# Editing a nanobody against a COQ10 START domain protein

The target is a coenzyme Q-binding protein COQ10 START domain-containing protein. Its site spans several β-strands, an alanine-rich loop and an acidic loop.

Target sequence: MTKLRLERDLPYQPVQLWEMVGDVERYPEFIPWIKSLRAYNRGQLEDDIVRFDADVAVGFKLLSERFSTRVTRAAAALLVDFDLIRGPFRQLKGRWTFTPSPTGTTVAFDLDIDINNPLLDAVFKANFNLAVSKLLAIFESRARQLYGARR

Starting nanobody: QVQLVESGGGLVQAGGSLRLSCAVSGRTSNIYAMGWFRQAPGKEREFVATIYWASGSTLYADSVKGRFTISRDTAKNMVFLQMNSLKIEDTALYYCAVSTYFRYGSVRRPEDYDYWGQGTQVTVSS

A model of the two together, with the target as the first chain:
């Protein structure tokens, strides 16, 4: 089982980053290891809360895998939750939060992951720090593309 | 861990205005929502207004819509309640509350809030 929390201050408004991260159907456009993402079962839980499911195909070198996740976007709280539906996990839970800061937004990502395939788990753990670093850099680069280099 | 101090209560004539303030101290990194509740003698604590910390989105009880305005200052960790067009039925002890966690559903119930202030009295006279 792996639990982690990442934080970074980015020079964009909270709602901008929330919209970017919550627009999961765009992930294949800019996240190299996400090969496809199909959203379905979209529903409104509350006035400010949208939920849908996503089937995700990932690939990296010789590894290929599929999983399904439930995505919740809360507009009032400015958060995006990812919960496990199906996949090679005993547990998968992610939460993005976006809080105002003096220079923009404090972006936080909380991940709770437990991979039940021993080979996949070994590869994940061996590459964990690099993968985390790449993920944050990818989203930061996407924000620059969408909202400008220096705002 | 989190401490709340209300101020700004007092005696005011019907039709008048008051501004309540609430200062938050302690561990404030996980504020999801802050709200105001009130309790009149012999009654249960009732929802007045809440503000989501991240977005600034607001919710109001129907009885105060158009008359009360909740706002926040994230730099000072403060929340405010501007109360205009006050009525005798607004007389109550007003509590500031904070939720430091998020779950889906309402932030209108006292159970949605985990830290509370001591309250500040608002008395509206005719």
């Amino acid at each position: 089982m792996t639990k982690l929390r990442l934080e970074r201050d980015l020079p964009y408004q909270p709602v901008q980053l929330w919209e970017m991260v919550g627009d999961v159907e765009r992930y294949p456009e800019f996240i190299p290891w996400i090969k496809s993402l199909r959203a379905y079962n979209r529903g409104q839980l509350e006035d400010d809360i949208v939920r849908f499911d996503a089937d995700v195909a990932v690939g990296f070198k010789l590894l290929s895998e599929r999983f399904s996740t439930r995505v919740t976007r809360a507009a009032a709280a400015l958060l995006v939750d990812f919960d496990l539906i199906r996949g090679p996990f005993r547990q998968l839970k992610g939460r993005w939060t976006f809080t105002p800061s003096p220079t923009g937004t404090t972006v936080a990502f909380d991940l709770d992951i437990d991979i039940n395939n021993p080979l996949l788990d070994a590869v994940f753990k061996a590459n964990f720090n690099l993968a985390v670093s790449k993920l944050l850099a990818i989203f930061e680069s996407r924000a620059r593309q969408l909202y400008g280099a220096r705002r | 861990q989190v401490q709340l101090v209300e101020s700004g209560g007092g005696l005011v004539q019907a039709g008048g205005s008051l501004r309540l303030s609430c200062a938050v101290s302690g561990r404030t990194s996980n504020i999801y929502a802050m709200g105001w509740f009130r309790q009149a003698p012999g009654k249960e604590r009732e929802f007045v207004a809440t503000i989501y910390w991240a977005s600034g989105s607001t919710l109001y009880a129907d009885s105060v819509k158009g008359r009360f305005t909740i706002s926040r200052d994230t730099a000072k960790n403060m929340v405010f309640l501007q109360m205009n067009s006050l009525k005798i039925e607004d007389t109550a002890l007003y509590y500031c509350a904070v939720s430091t966690y998020f779950r889906y559903g309402s932030v209108r119930r006292p159970e949605d809030y985990d830290y509370w202030g001591q309250g500040t009295q608002v008395t509206v006279s005719s």

All structures and effects on binding are computed, and none is measured. Numbering is sequential along each chain and follows no antibody scheme.

Initially, the binder's CDR2 rests against target Ala76 and Leu78, while CDR3 reaches across the neighbouring strands. Each variant is built on the best design so far and compared with it.

## p.Tyr52Lys + p.Tyr104Trp

Binder Tyr52 in CDR2 touches target Ala76, while Tyr104 in CDR3 contacts target Thr72 and hydrogen-bonds to Asp81. The predicted consequence for complex formation is a large loss. The variant cannot be placed reliably, and neither edit can be blamed alone. The starting design stays.

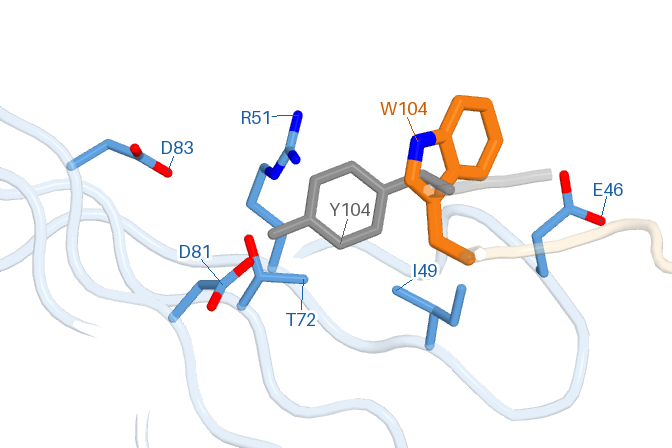
p.Tyr104Trp overlaid on the earlier pose, with the old side chain gray, the new one orange and target residues, including Thr72 and Asp81, blue. Dashes in these pictures mark polar contacts in a single prediction; the text counts only contacts that most of the models share.

## p.Gly105Arg

Binder Gly105 in CDR3 only grazes target Glu46. The edit is predicted to enhance affinity and is carried forward. Arg105 lies against target Glu46, and binder Phe102 gains contact with target Ile49. A long, positive side chain probably suits this acidic edge, although no salt bridge appears.

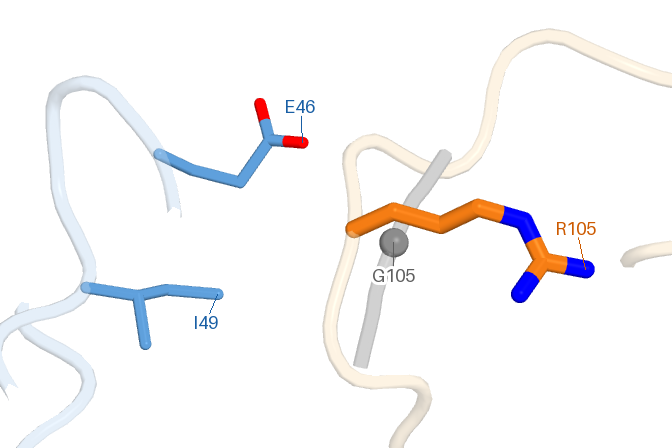
p.Gly105Arg with target Glu46 and Ile49.

## p.Ser55Ala

Binder Ser55 in CDR2 hydrogen-bonds to the backbone of target Ala76 and nestles against Ala76 and Leu78. With alanine, computed binding comes out about equal, and the edit is not kept. Ala55 touches target Ala77 and Leu78. Binder Ala54 gains a backbone hydrogen bond to target Thr99, while binder Phe102 loses some packing. The serine's hydrogen bond thus seems dispensable, perhaps because the rearrangement compensates.

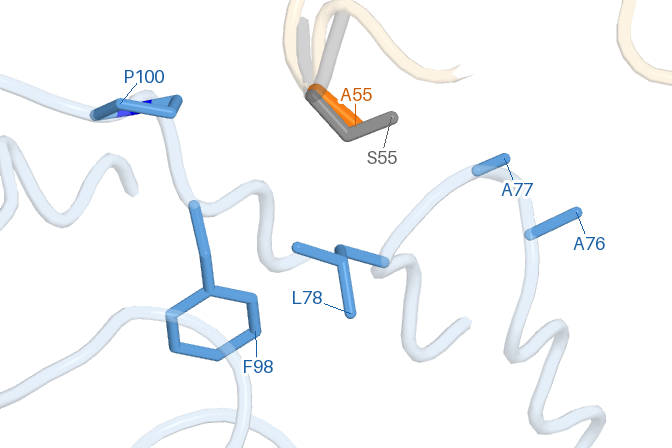
p.Ser55Ala with target Ala76, Ala77 and Leu78, the old binder overlaid on the new pose.

## p.Ser55Leu

Leucine replaces binder Ser55 beside target Ala76 and Leu78. This variant is expected to bind far less tightly and is dropped. No dependable binding geometry emerges. Since alanine is tolerated, added bulk is a likelier cause than the missing hydroxyl.

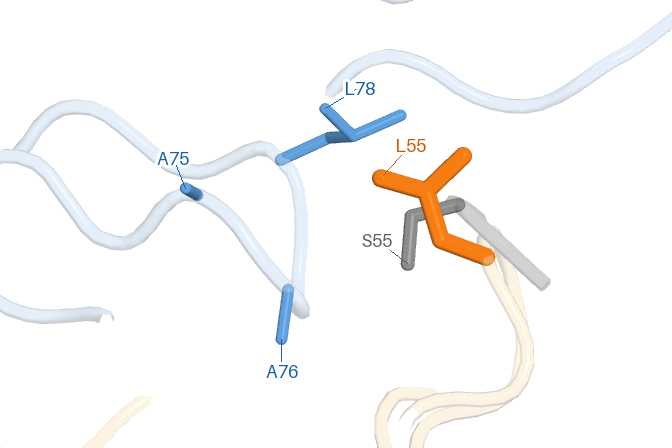
p.Ser55Leu with target Ala75, Ala76 and Leu78.

## p.Ser55Gln + p.Tyr104Phe

These edits remove the binder hydroxyls that bond to the target's Ala76 backbone and Asp81, respectively. The prediction is a much worse binder, and neither edit is kept. The complex is too uncertain to assign contacts. Crowding by glutamine is plausible, but its effect cannot be separated from phenylalanine's.

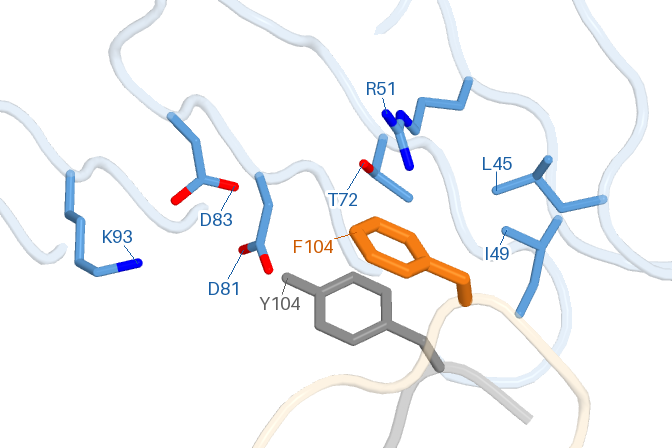
p.Tyr104Phe with target Arg51, Thr72 and Asp81.

## p.Ser55Asn

An amide replaces the hydroxyl of binder Ser55, next to the target's Ala76 backbone. The modelled result is a large loss of binding, so serine stays. The variant has no trustworthy placement. Hydrogen-bonding ability apparently does not make up for extra size here.

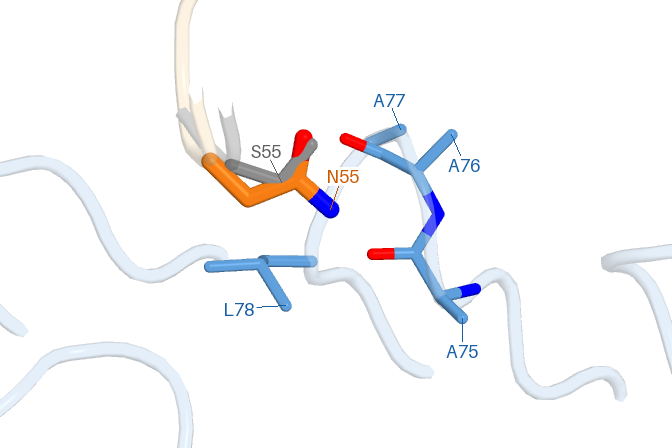
p.Ser55Asn overlaid on the earlier pose, with target Ala75 through Leu78.

## p.Arg103Trp

Binder Arg103 in CDR3 makes only marginal contact with target Ile49. The edit is predicted to reduce affinity and is set aside. Trp103 reaches target Asp83 and CDR2 gains other contacts, but binder Ala54, Ser55 and Phe102 lose their packing against target Leu78, Ala76 and Ala74, respectively. Accommodating the indole may shift the binder from a better fit.

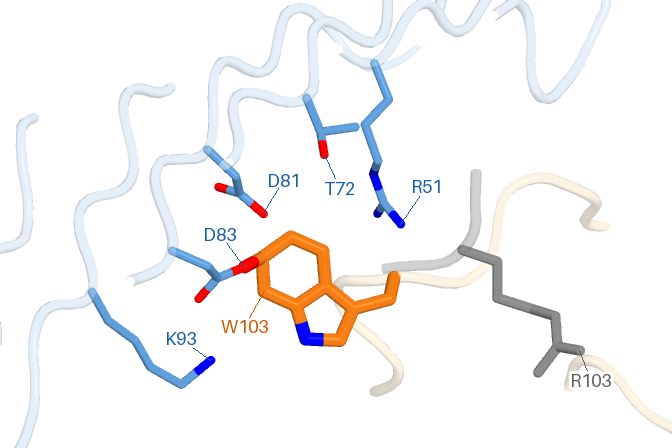
p.Arg103Trp with target Arg51, Asp81 and Asp83, the old binder overlaid on the new pose.

## p.Phe102Trp

Binder Phe102 in CDR3 sits among target Ile49, Ala74, Ala77, Leu79 and Arg95. With tryptophan, computed binding comes out weaker, so phenylalanine stays. Trp102 retains only target Ile49 and Leu79, suggesting that the larger ring fits this mostly nonpolar patch less well.

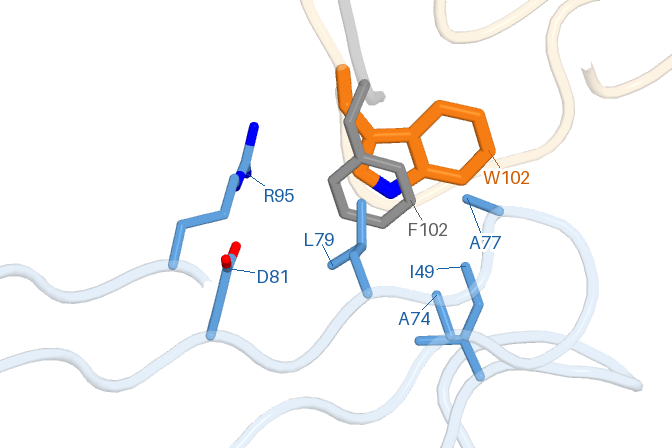
p.Phe102Trp with target Ile49, Ala74, Ala77, Leu79 and Arg95.

## p.Tyr52Phe + p.Ser55Leu

Binder Tyr52 and Ser55 both touch target Ala76, and each loses a hydroxyl here. The variant is expected to bind far less tightly and is discarded. Its position on the target is uncertain. Leu55 alone produces a similar loss, so little can be inferred about Phe52.

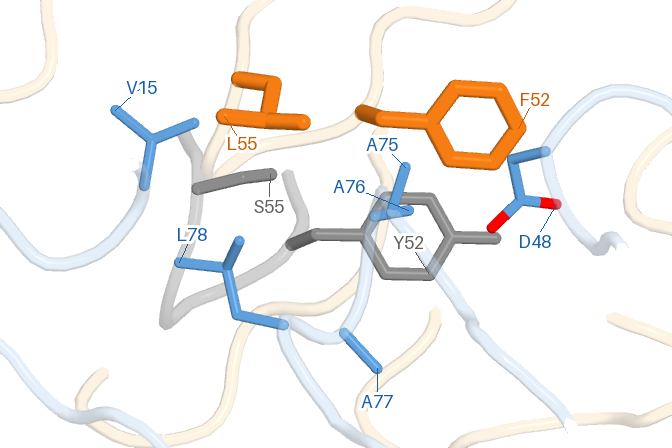
p.Tyr52Phe + p.Ser55Leu with target Ala75 through Leu78.

## p.Ala54Val

Binder Ala54 in CDR2 rests on target Leu78. Valine makes a much worse binder in the prediction and is not kept. Val54 leaves target Leu78 and merely brushes Thr97 and Thr99. Binder Phe102 loses target Ala77, although binder Tyr104 gains a hydrogen bond to target Asp83. The branched side chain probably cannot fit where the methyl group does.

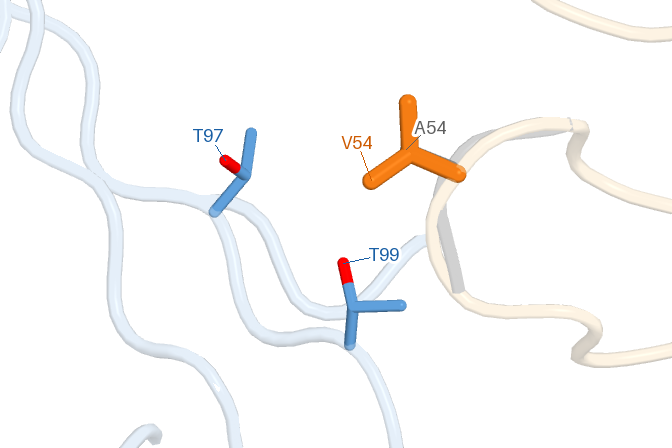
p.Ala54Val with target Thr97 and Thr99, the old binder overlaid on the new pose.

## p.Ser55Glu

Glutamate replaces binder Ser55, which contacts target Ala76 and Leu78. The computed effect on complex formation is a large loss, and serine remains. No reliable arrangement is found. Size is again a likely cause, possibly compounded by placing a charge near backbone carbonyls and nonpolar side chains.

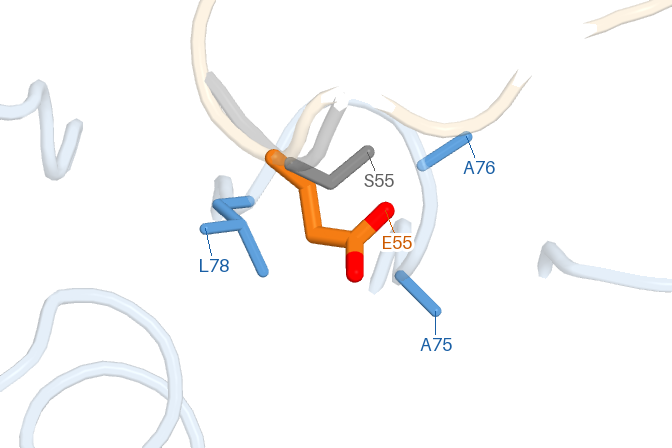
p.Ser55Glu overlaid on the earlier pose, with target Ala75, Ala76 and Leu78.

## p.Tyr104Glu

Binder Tyr104 lies against target Thr72 and hydrogen-bonds to Asp81. Compared with the best design so far, the edit is predicted to enhance affinity, and it joins p.Gly105Arg. Glu104 instead contacts target Leu45 and forms a salt bridge with target Arg51. This charge pair appears to outweigh the lost tyrosine contacts.

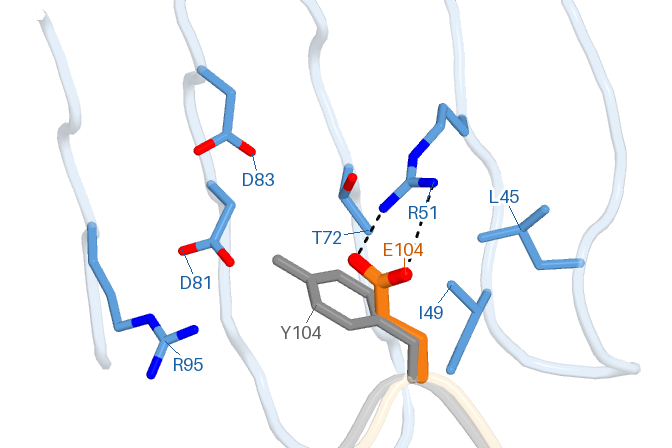
p.Tyr104Glu with target Leu45, Arg51, Thr72 and Asp81.

## p.Asn30Thr

Binder Asn30 in CDR1 lightly brushes target Arg5. With threonine, modelled binding comes out about the same, and the edit is not adopted. Thr30 makes no persistent target contact, consistent with a peripheral position.

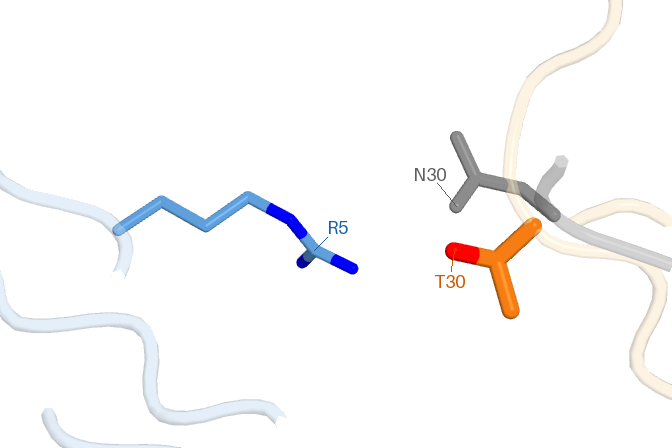
p.Asn30Thr with target Arg5.

## p.Ser57Phe

Binder Ser57 in CDR2 touches target Ala76. The variant is expected to bind about as well as the best design so far, which stays unchanged. Phe57 contacts the same alanine and finds no new partner, so the ring seems to have room but add little.

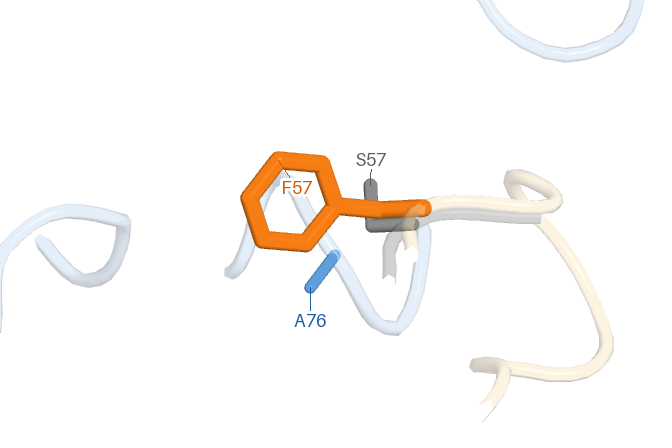
p.Ser57Phe with target Ala76.

## p.Arg103Tyr + p.Ser106Arg

In CDR3, binder Arg103 and Ser106 only skim target Ile49 and Glu46, respectively. The prediction is a better binder, and both edits are carried forward. Tyr103 still scarcely reaches target Ile49, whereas Arg106 forms salt bridges with target Asp47 and Asp48 and rests against the latter. Binder Glu104 now sits near the like-charged target Asp81. The new salt bridges offer a plausible explanation, but neither edit is tested alone.

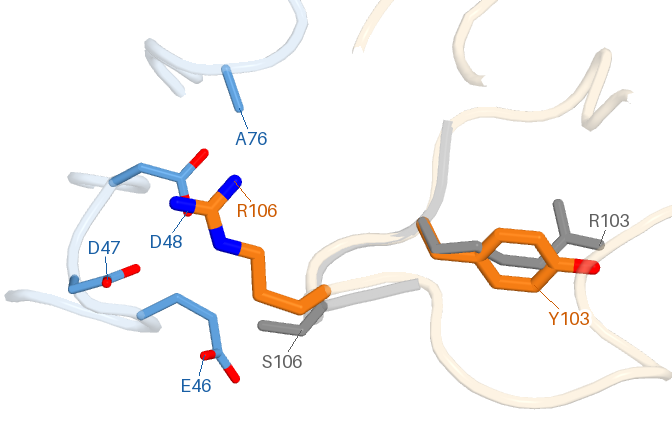
p.Arg103Tyr + p.Ser106Arg with target Glu46, Asp47 and Asp48.

## p.Arg105Trp

Binder Arg105 lies against target Glu46. The predicted consequence of tryptophan is a large loss of binding, so arginine stays. Trp105 contacts target Ile49 and Thr72, while binder Phe102 loses target Ile49, Ala74 and Arg95. The edit removes a charge beside the acidic loop, and the indole probably displaces the phenylalanine as well.

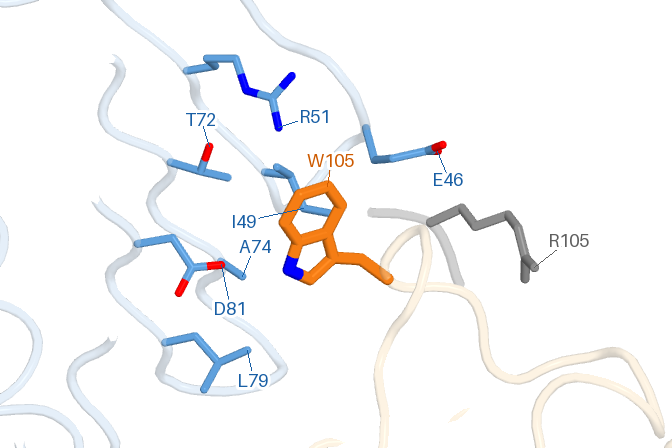
p.Arg105Trp with target Glu46, Ile49, Thr72 and Ala74.

## The final design and what the target favors

The best design overall carries p.Arg103Tyr + p.Tyr104Glu + p.Gly105Arg + p.Ser106Arg, all in CDR3. It is predicted to bind far better than the starting nanobody, and its interface is modelled with confidence.

Final nanobody: QVQLVESGGGLVQAGGSLRLSCAVSGRTSNIYAMGWFRQAPGKEREFVATIYWASGSTLYADSVKGRFTISRDTAKNMVFLQMNSLKIEDTALYYCAVSTYFYERRVRRPEDYDYWGQGTQVTVSS

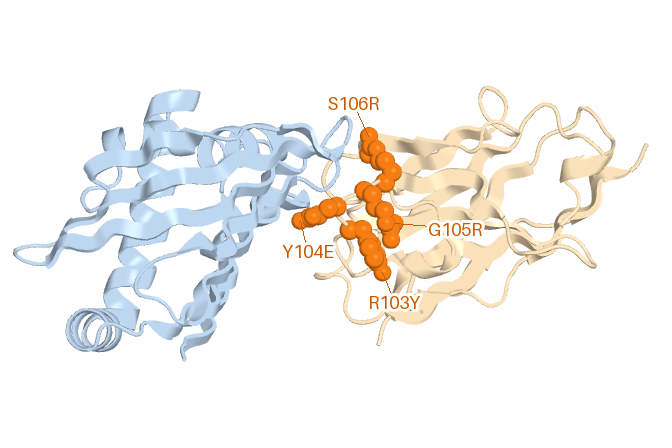
The whole final complex, with the target pale blue, the binder pale orange and side chains that differ from the start as orange spheres.

The predictions favor a compact CDR2 against the target's alanine-rich loop, with alanine at binder position 54 and serine or alanine at 55. They also favor phenylalanine at binder position 102, covering the patch around target Ile49, Ala74 and Leu79. Binder Tyr52 touches target Ala76, and binder Tyr32 contacts target Leu79 and hydrogen-bonds to Arg95, but no variant isolates either tyrosine's contribution.

Around this core, the predictions favor locally matched charges: binder Glu104 opposite target Arg51, binder Arg105 beside target Glu46, and binder Arg106, tested only with Tyr103, facing target Asp47 and Asp48. Binder positions 30 and 57 tolerate the edits tried. The changes to avoid, as modelled, are valine at binder position 54, side chains larger than serine at 55, and tryptophan at 102, 103 or 105, where it costs existing packing.